Client: The site on peptidase S51 dipeptidase E from Erysipelotrichales mixes greasy side chains with acidic and basic ones along an exposed strand. How does a nanobody satisfy both kinds of chemistry?

Target: MNILLSSYDFHEEWAQDIIRPLLHQDMKVVVIPFSFDEKEVKTVDDYDQHYGVHGQHIPYILRPFHYYGIDDIEFVDYFRDDKETVQKKVMSADILFFTGGLPDQYFERLKQFELIPLIQKSSALIIGASAGAMIQFDHYHITPDDDYPEYHYQKGLGLVSGFEIEVHYCHSPVQDMGIQRVIEEKGLPTYTVANDGGILCYQDKLIPFGNAYLVNNSEDKEIFF

Starting nanobody: QVQLVESGGGVVQTGDSLMLSCTVSGHNFSTLDLGWFRQTPRKQREFVAAILKDEILTIYGNSVKGRFTVSRDNAKNMVYLRMNSLKPEDTAVYFCAVDLKTLGTINLAEDYDYWGQGTQVTVSS

Modelled complex:
């Protein structure tokens, strides 16, 4: 099972009916916070400001799990854990959580620790937001932004395929042009996922919830130009 | 060839309950994901509920959450829709349907391959 989100707020009303039946209090969560930008995080002290015990992201990652009564939450530590420790933590998970940030750097760090085959073989529920949703695909598009000035495609983990998503959807012209382009170039079903939306991939089904929608090719194509 | 037959529709009062049934034949029922949709004149079919083959997930449209319950009986090849606290806005033709598509979107009518003929539900004020 794969959950594709734009934000960490899957404890809110828009997500509860889909998420609650999938979670149990005794599940173990392993967070893999390897999505950080190498320009912002160069030292272990920089890393701790983001993902240390008092890191700026920690309350937002913990809150949705705590809402569902899950307290067994462990973080993989990029700077302190060796490869064997990282792999052992990942294999122990009932839930793997993928953080937001830079998806290409995320993928390279997962590769560095030889995690890709372990994740692909895992029976865990995989939940990811933003970059953490995008990397679950075999391939995905990058709509231009401050971090990625040009439209391009990236390789991901190959956990899901056959469709595309546009995360953080807010009806911007840049996003609408990126969506139109991937539809024209790949011909795949393309979904918008707002910060209050998600997609559950369960067996052979796609279950959008909250503010997540399939794009209408013929009508939306004309609007973008 | 999958065939679906809905039954249990009728005329009821606001606040009443009603149970719809759908009999499914021509396929191994335990392997099917099943949806309920409804339609009023001049509108597209609205998603009501779905139940997956493993019965772990039941999905509901926002307008029926907390009032409607979908269930299935694999021994009888039947799927059910229990409708409680009915409102005039629930007046529609109700359809059951089967989604066989790889990567089918559970709440999109376009992704369902086989449909019943529908059963009318009318809720009087």
């Amino acid at each position: 099972m794969n959950i594709l989100l734009s934000s960490y707020d899957f404890h809110e009303e828009w997500a509860q009916d889909i998420i609650r039946p999938l979670l149990h209090q005794d599940m173990k969560v392993v967070v893999i916070p390897f999505s950080f930008d190498e320009k912002e995080v160069k030292t272990v002290d920089d890393y701790d400001q983001h993902y240390g015990v008092h890191g700026q992201h920690i309350p937002y990652i913990l809150r949705p799990f705590h809402y569902y009564g899950i307290d067994d939450i462990e973080f993989v530590d990029y700077f302190r854990d060796d490869k064997e420790t990282v792999q052992k933590k990942v294999m122990s998970a009932d839930i793997l959580f993928f953080t937001g940030g830079l998806p290409d750097q995320y993928f390279e760090r997962l590769k560095q620790f030889e995690l890709i085959p372990l994740i692909q073989k895992s029976s865990a529920l995989i939940i990811g937001a933003s970059a953490g949703a995008m990397i679950q695909f075999d391939h995905y598009h990058i709509t231009p932004d401050d971090d990625y000035p040009e439209y391009h495609y990236q390789k991901g983990l190959g956990l899901v395929s056959g469709f595309e998503i546009e995360v953080h959807y807010c009806h911007s012209p840049v996003q609408d042009m990126g969506i139109q382009r991937v539809i024209e170039e790949k011909g795949l079903p393309t979904y918008t996922v707002a910060n209050d939306g998600g997609i559950l991939c369960y067996q052979d089904k796609l279950i959008p919830f909250g503010n997540a929608y399939l794009v209408n090719n013929s009508e939306d194509k004309e609007i973008f130009f | 060839q999958v065939q679906l037959v809905e039954s249990g529709g009728g005329v009821v009062q606001t606040g009443d309950s009603l149970m719809l049934s759908c009999t499914v034949s021509g396929h191994n029922f335990s392997t099917l994901d099943l949806g309920w949709f409804r339609q009023t004149p001049r509108k597209q079919r609205e998603f009501v509920a779905a139940i997956l083959k493993d019965e772990i997930l039941t999905i509901y449209g926002n307008s029926v959450k907390g009032r409607f319950t979908v269930s299935r009986d694999n021994a009888k090849n039947m799927v059910y829709l229990r409708m409680n606290s009915l409102k005039p806005e629930d007046t529609a033709v109700y359809f059951c349907a089967v989604d066989l598509k790889t990567l089918g979107t559970i709440n999109l009518a376009e992704d369902y391959d086989y449909w019943g003929q529908g059963t009318q539900v009318t809720v009087s004020s």

Consultant: All structures and outcomes here are a model's predictions, with nothing measured. Numbering runs sequentially along each chain, without an antibody scheme. The binder's CDR3 loop makes backbone hydrogen bonds with target Asp204 and Leu206, while CDR2 covers target Tyr202 and Ile207. Each round is compared with the best design so far, the reference.

Client: What about glutamine in place of Lys53 and tryptophan in place of Leu103?

Consultant: The pair scores far below the start. Lys53 sat near the like-charged target Lys205, and Leu103 rested on target Gly162 and Leu206. The variant has no reliable placement, so its contacts are unknown.

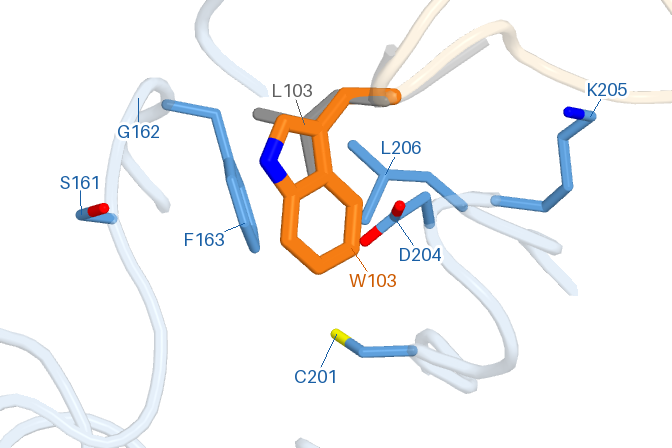
Tryptophan in place of Leu103, old side chain gray and new orange, with target residues including Gly162 and Leu206 in blue. In every panel, a dashed line is a polar contact in that particular model; the text goes by what most predictions agree on, which may be fewer bonds.

Client: Glutamine in place of Leu52, with serine in place of Leu103?

Consultant: Also far below, with no trustworthy pose. Both leucines made nonpolar contacts, Leu52 with target Tyr202, which polar replacements may serve poorly.

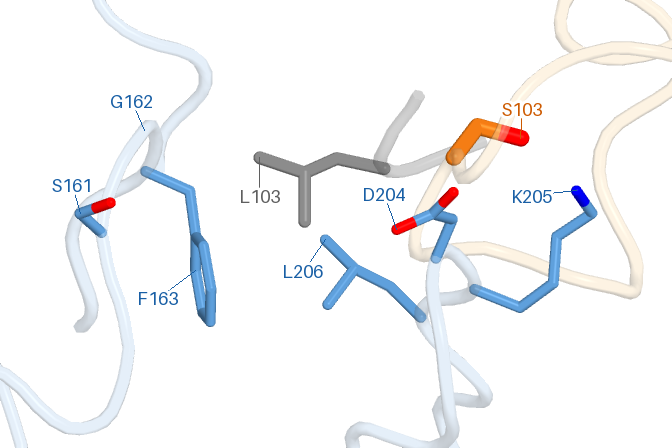
Serine in place of Leu103, overlaid on the earlier pose, near target Gly162 and Leu206.

Client: Arginine in place of Lys53, and asparagine in place of Asp113?

Consultant: This scores above the start and becomes the reference. Arg53 remains near target Lys205 but also lies against Gln203, while CDR3 position 113 has no lasting contact either way. Binder Leu57 gains target Pro21, and binder Asn107 loses target Pro208. Neither mutation can be credited alone.

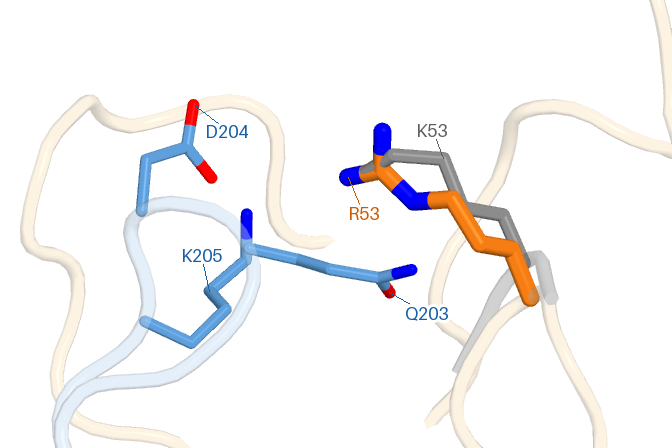
Arginine in place of Lys53, beside target Gln203, Asp204 and Lys205.

Client: Methionine in place of Leu52?

Consultant: It scores level with the reference and is dropped. The flexible chain keeps target Tyr202 and adds Lys205 and Ile207, but touching more brings no evident gain.

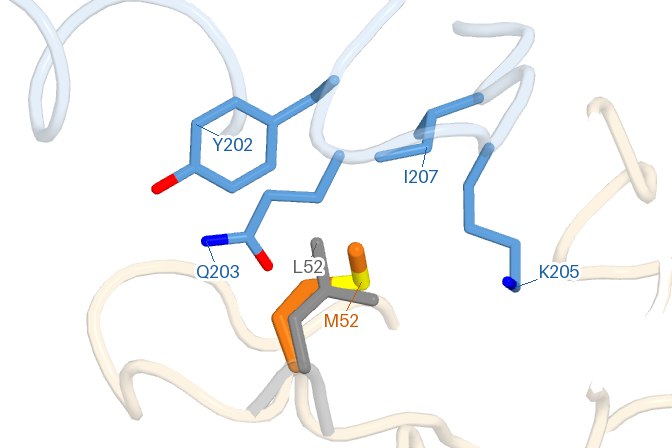
Methionine in place of Leu52, with target Tyr202, Lys205 and Ile207.

Client: Tyrosine in place of Leu103?

Consultant: That scores below the reference. The backbone bond to target Asp204 survives, but packing shifts from target Gly162 to Ser161. The ring may be too large for leucine's seat.

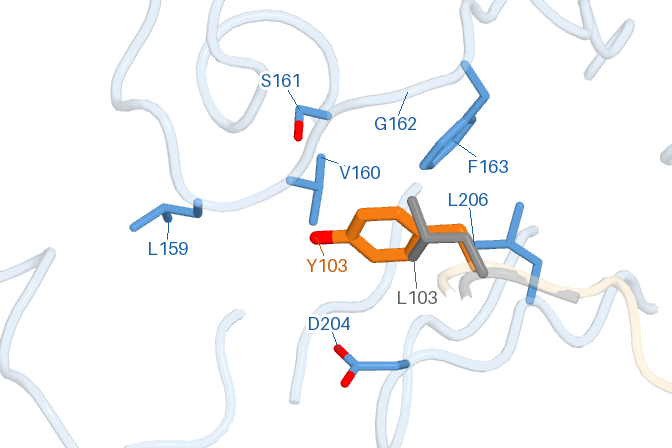
Tyrosine in place of Leu103, near target Ser161, Gly162 and Leu206.

Client: Leucine in place of Asp99?

Consultant: It scores far above the reference and is carried forward. Both residues, in CDR3, lie against target Lys205, but the aspartate formed no salt bridge there. Lysine has a long hydrocarbon stem, which leucine probably suits better.

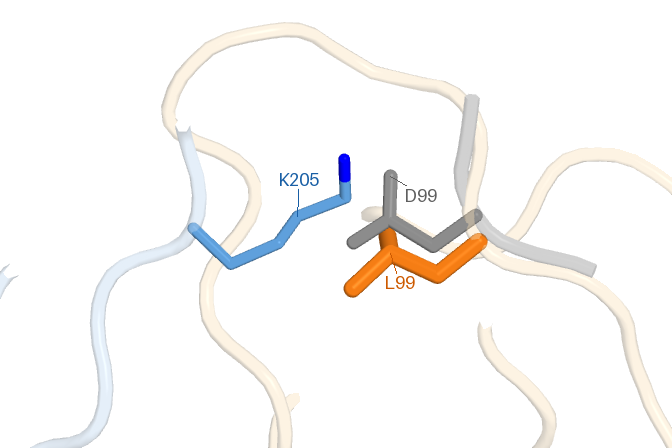
Leucine in place of Asp99, beside target Lys205.

Client: Asparagine in place of Arg53?

Consultant: The two score about the same, so arginine stays. In this reference it forms a salt bridge with target Asp204, at the price of approaching Lys205. Asparagine exchanges both for a hydrogen bond to target Gln203, perhaps an even trade.

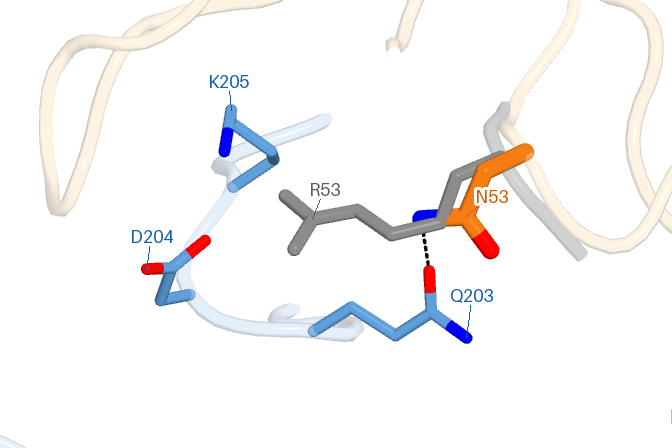
Asparagine in place of Arg53, with target Gln203, Asp204 and Lys205.

Client: Isoleucine in place of Arg53, plus aspartate in place of Leu99?

Consultant: This round scores far below the reference. Ile53 loses the salt bridge and only grazes target Gln203, and Asp99 holds no steady contact. Undoing the leucine probably costs much, though isoleucine may contribute.

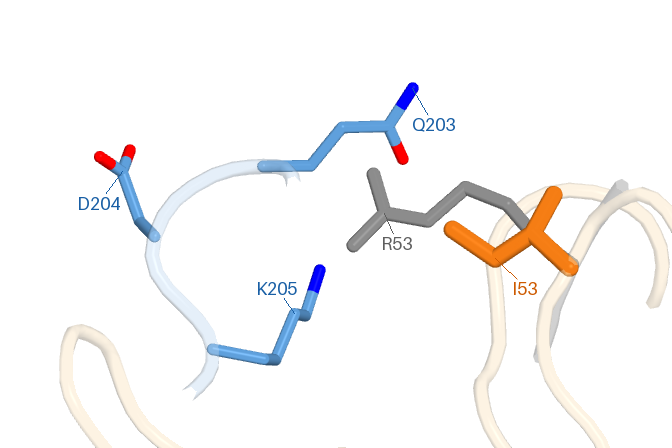
Isoleucine in place of Arg53, near target Gln203 and Asp204.

Client: Tyrosine in place of Leu103, now with leucine in place of Asn107?

Consultant: Together they score far below the reference. Tyrosine again moves from target Gly162 to Ser161, and Leu107 settles on target Pro208, which asparagine only brushed. Tyrosine was already unfavorable alone, so leucine's share is unclear.

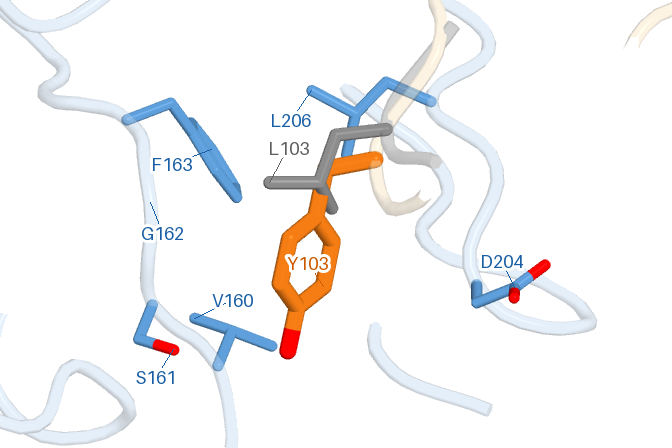
Tyrosine in place of Leu103, with target Ser161, Asp204 and Leu206.

Client: Tryptophan in place of Leu99 and glutamate in place of Lys101?

Consultant: That lands far below the reference. Trp99 still meets target Lys205, while Glu101 skims target Asp204, as lysine did, and binder Arg53 loses its salt bridge. Extra bulk or an acid near an acid could be responsible.

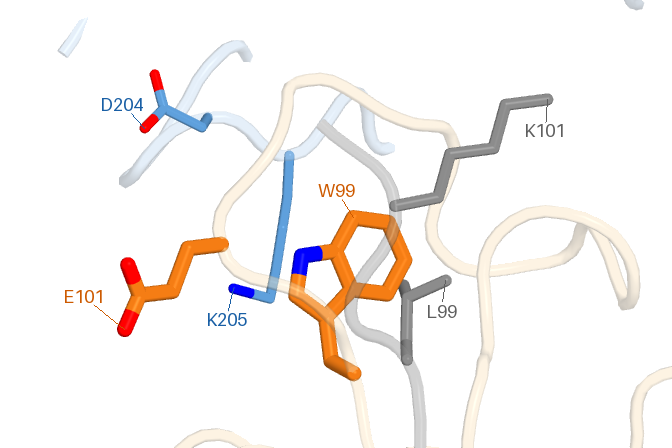
Tryptophan in place of Leu99 and glutamate in place of Lys101, by target Asp204 and Lys205.

Client: Tryptophan in place of both Leu57 and Leu103?

Consultant: The variant scores far below the reference and cannot be placed with confidence. Leu57 lay on target Pro21 and Tyr202, and Leu103 on target Gly162 and Leu206. Either spot may lack room for the large ring.

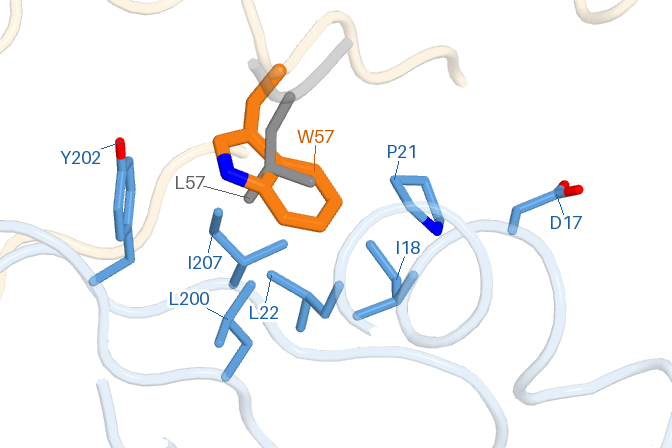
Tryptophan in place of Leu57, near target Pro21, Leu22 and Tyr202.

Client: Methionine in place of Leu52, with isoleucine in place of Leu108?

Consultant: This pair scores above the reference and replaces it. Met52 again extends from target Tyr202 to Lys205 and Ile207, while Ile108 in CDR3 keeps leucine's contact with target Leu214. Methionine alone was neutral in an earlier background, so the gain may come from isoleucine or from context; the contacts don't settle it.

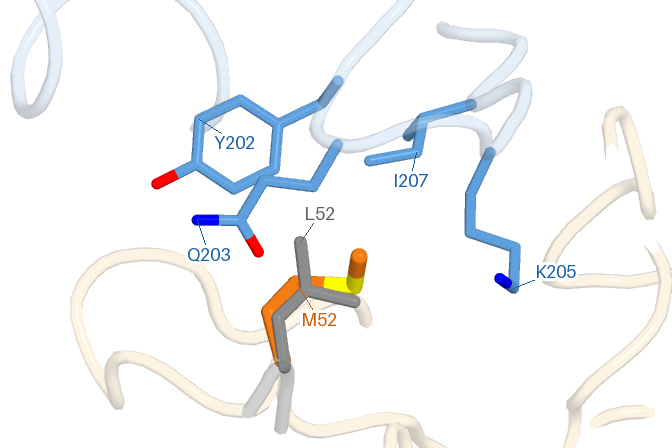
Methionine in place of Leu52, beside target Tyr202, Lys205 and Ile207.

Client: Phenylalanine in place of Asn107, and histidine in place of Glu110?

Consultant: They score far below the new reference. Phe107 makes fuller contact with target Pro208, and His110 grazes target Glu222, where glutamate had no steady partner. These CDR3 contacts don't explain the drop.

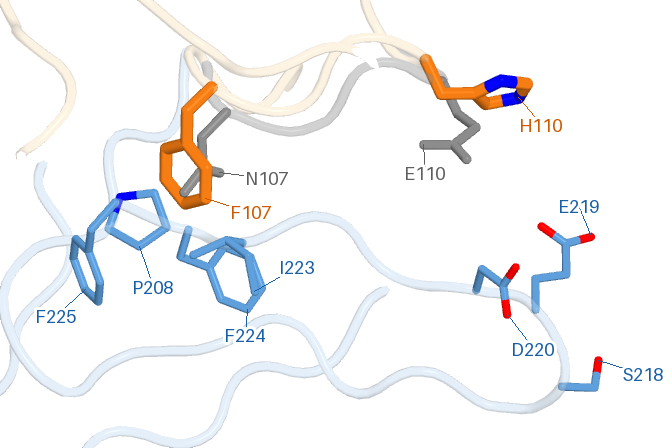
Phenylalanine in place of Asn107 and histidine in place of Glu110, with target Pro208, Ser218 and Asp220.

Client: Isoleucine in place of Leu100, and alanine in place of Gly104?

Consultant: The result is far below the reference. Position 100 only brushes target Lys205 either way. Ala104 keeps the backbone bond to target Leu206 and adds contact with Lys205. Its methyl might crowd the paired strands, but the mutations aren't separated.

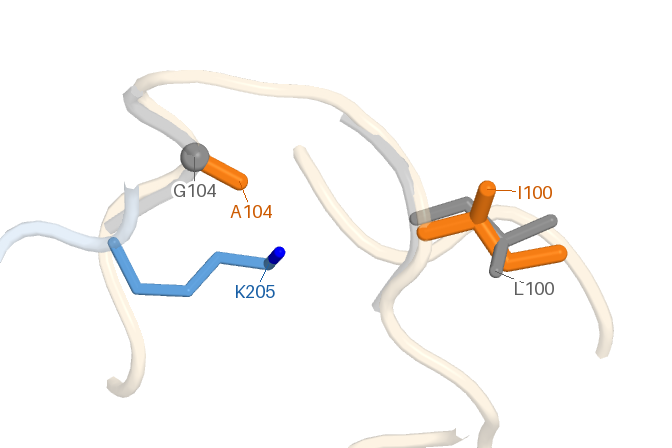
Alanine in place of Gly104 and isoleucine in place of Leu100, near target Lys205.

Client: Asparagine in place of Ile59, with aspartate in place of Leu103?

Consultant: This scores far below the reference, without a dependable pose. Ile59 covered target Ile207 and Leu103 covered target Gly162. Polar groups are presumably costly to strip of water there.

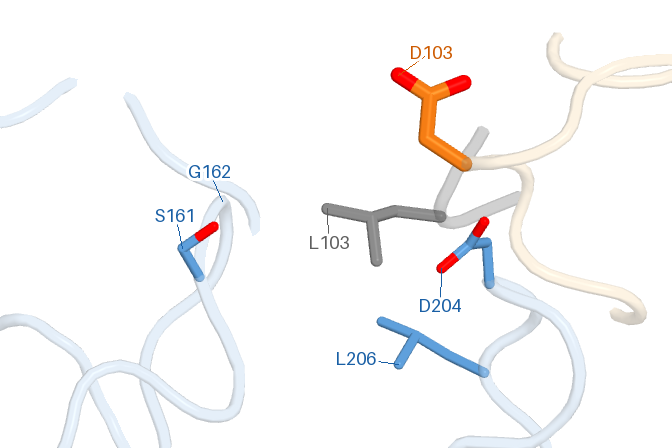
Aspartate in place of Leu103, with target Gly162, Asp204 and Leu206.

Client: Histidine in place of Arg53?

Consultant: It scores on a par with the reference, which stands. Histidine hydrogen-bonds to target Gln203 as binder Asp54 stops doing so. Losing both the attraction to target Asp204 and the repulsion from Lys205 may roughly cancel.

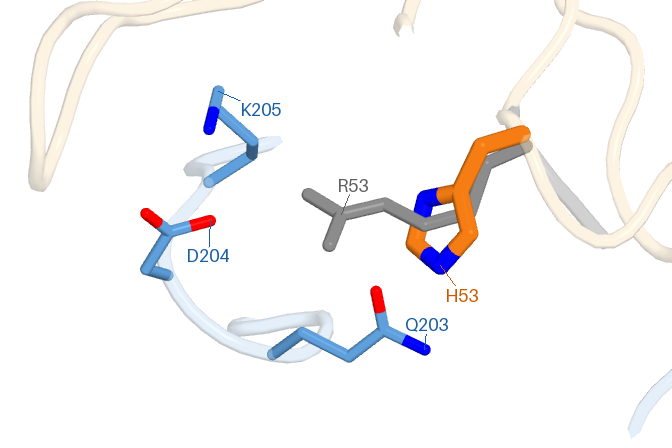
Histidine in place of Arg53, beside target Gln203, Asp204 and Lys205.

Client: Which design comes out best, and what does this target want?

Consultant: The one carrying Met52, Arg53, Leu99, Ile108 and Asn113. It scores far above the start, with a confidently predicted interface.

Its sequence: QVQLVESGGGVVQTGDSLMLSCTVSGHNFSTLDLGWFRQTPRKQREFVAAIMRDEILTIYGNSVKGRFTVSRDNAKNMVYLRMNSLKPEDTAVYFCAVLLKTLGTINIAEDYNYWGQGTQVTVSS

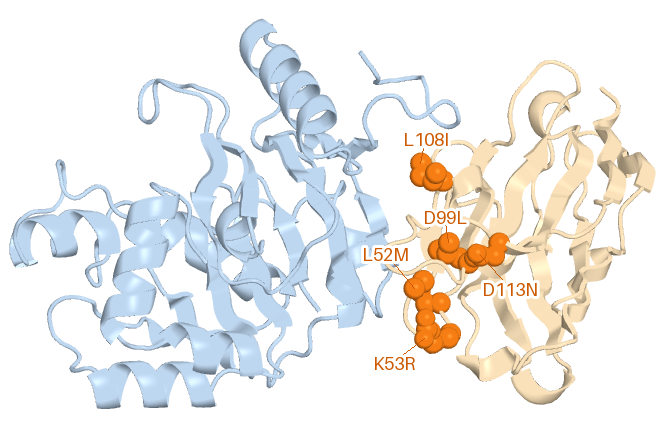
The whole final complex, target pale blue and binder pale orange, with side chains that differ from the start as orange spheres.

The predictions favor a CDR3 whose backbone, at positions 103, 104 and 106, pairs with target Asp204 and Leu206. The clearest gain is leucine at binder position 99 against target Lys205, whose charge is met by binder Asp33. Leucine is also preferred at 103, where every design with an aromatic or polar replacement scores lower, although only tyrosine appears alone.

In CDR2, the favored designs have medium-sized nonpolar residues at 52, 57 and 59 over target Pro21, Tyr202 and Ile207. Binder position 53 accepts arginine, asparagine or histidine, and isoleucine at 108 suits target Leu214. On the weaker evidence of paired mutations, the predictions favor keeping binder Gly104 and avoiding tryptophan at 57 or 99, an acid at 101, and large hydrophobic residues at 107.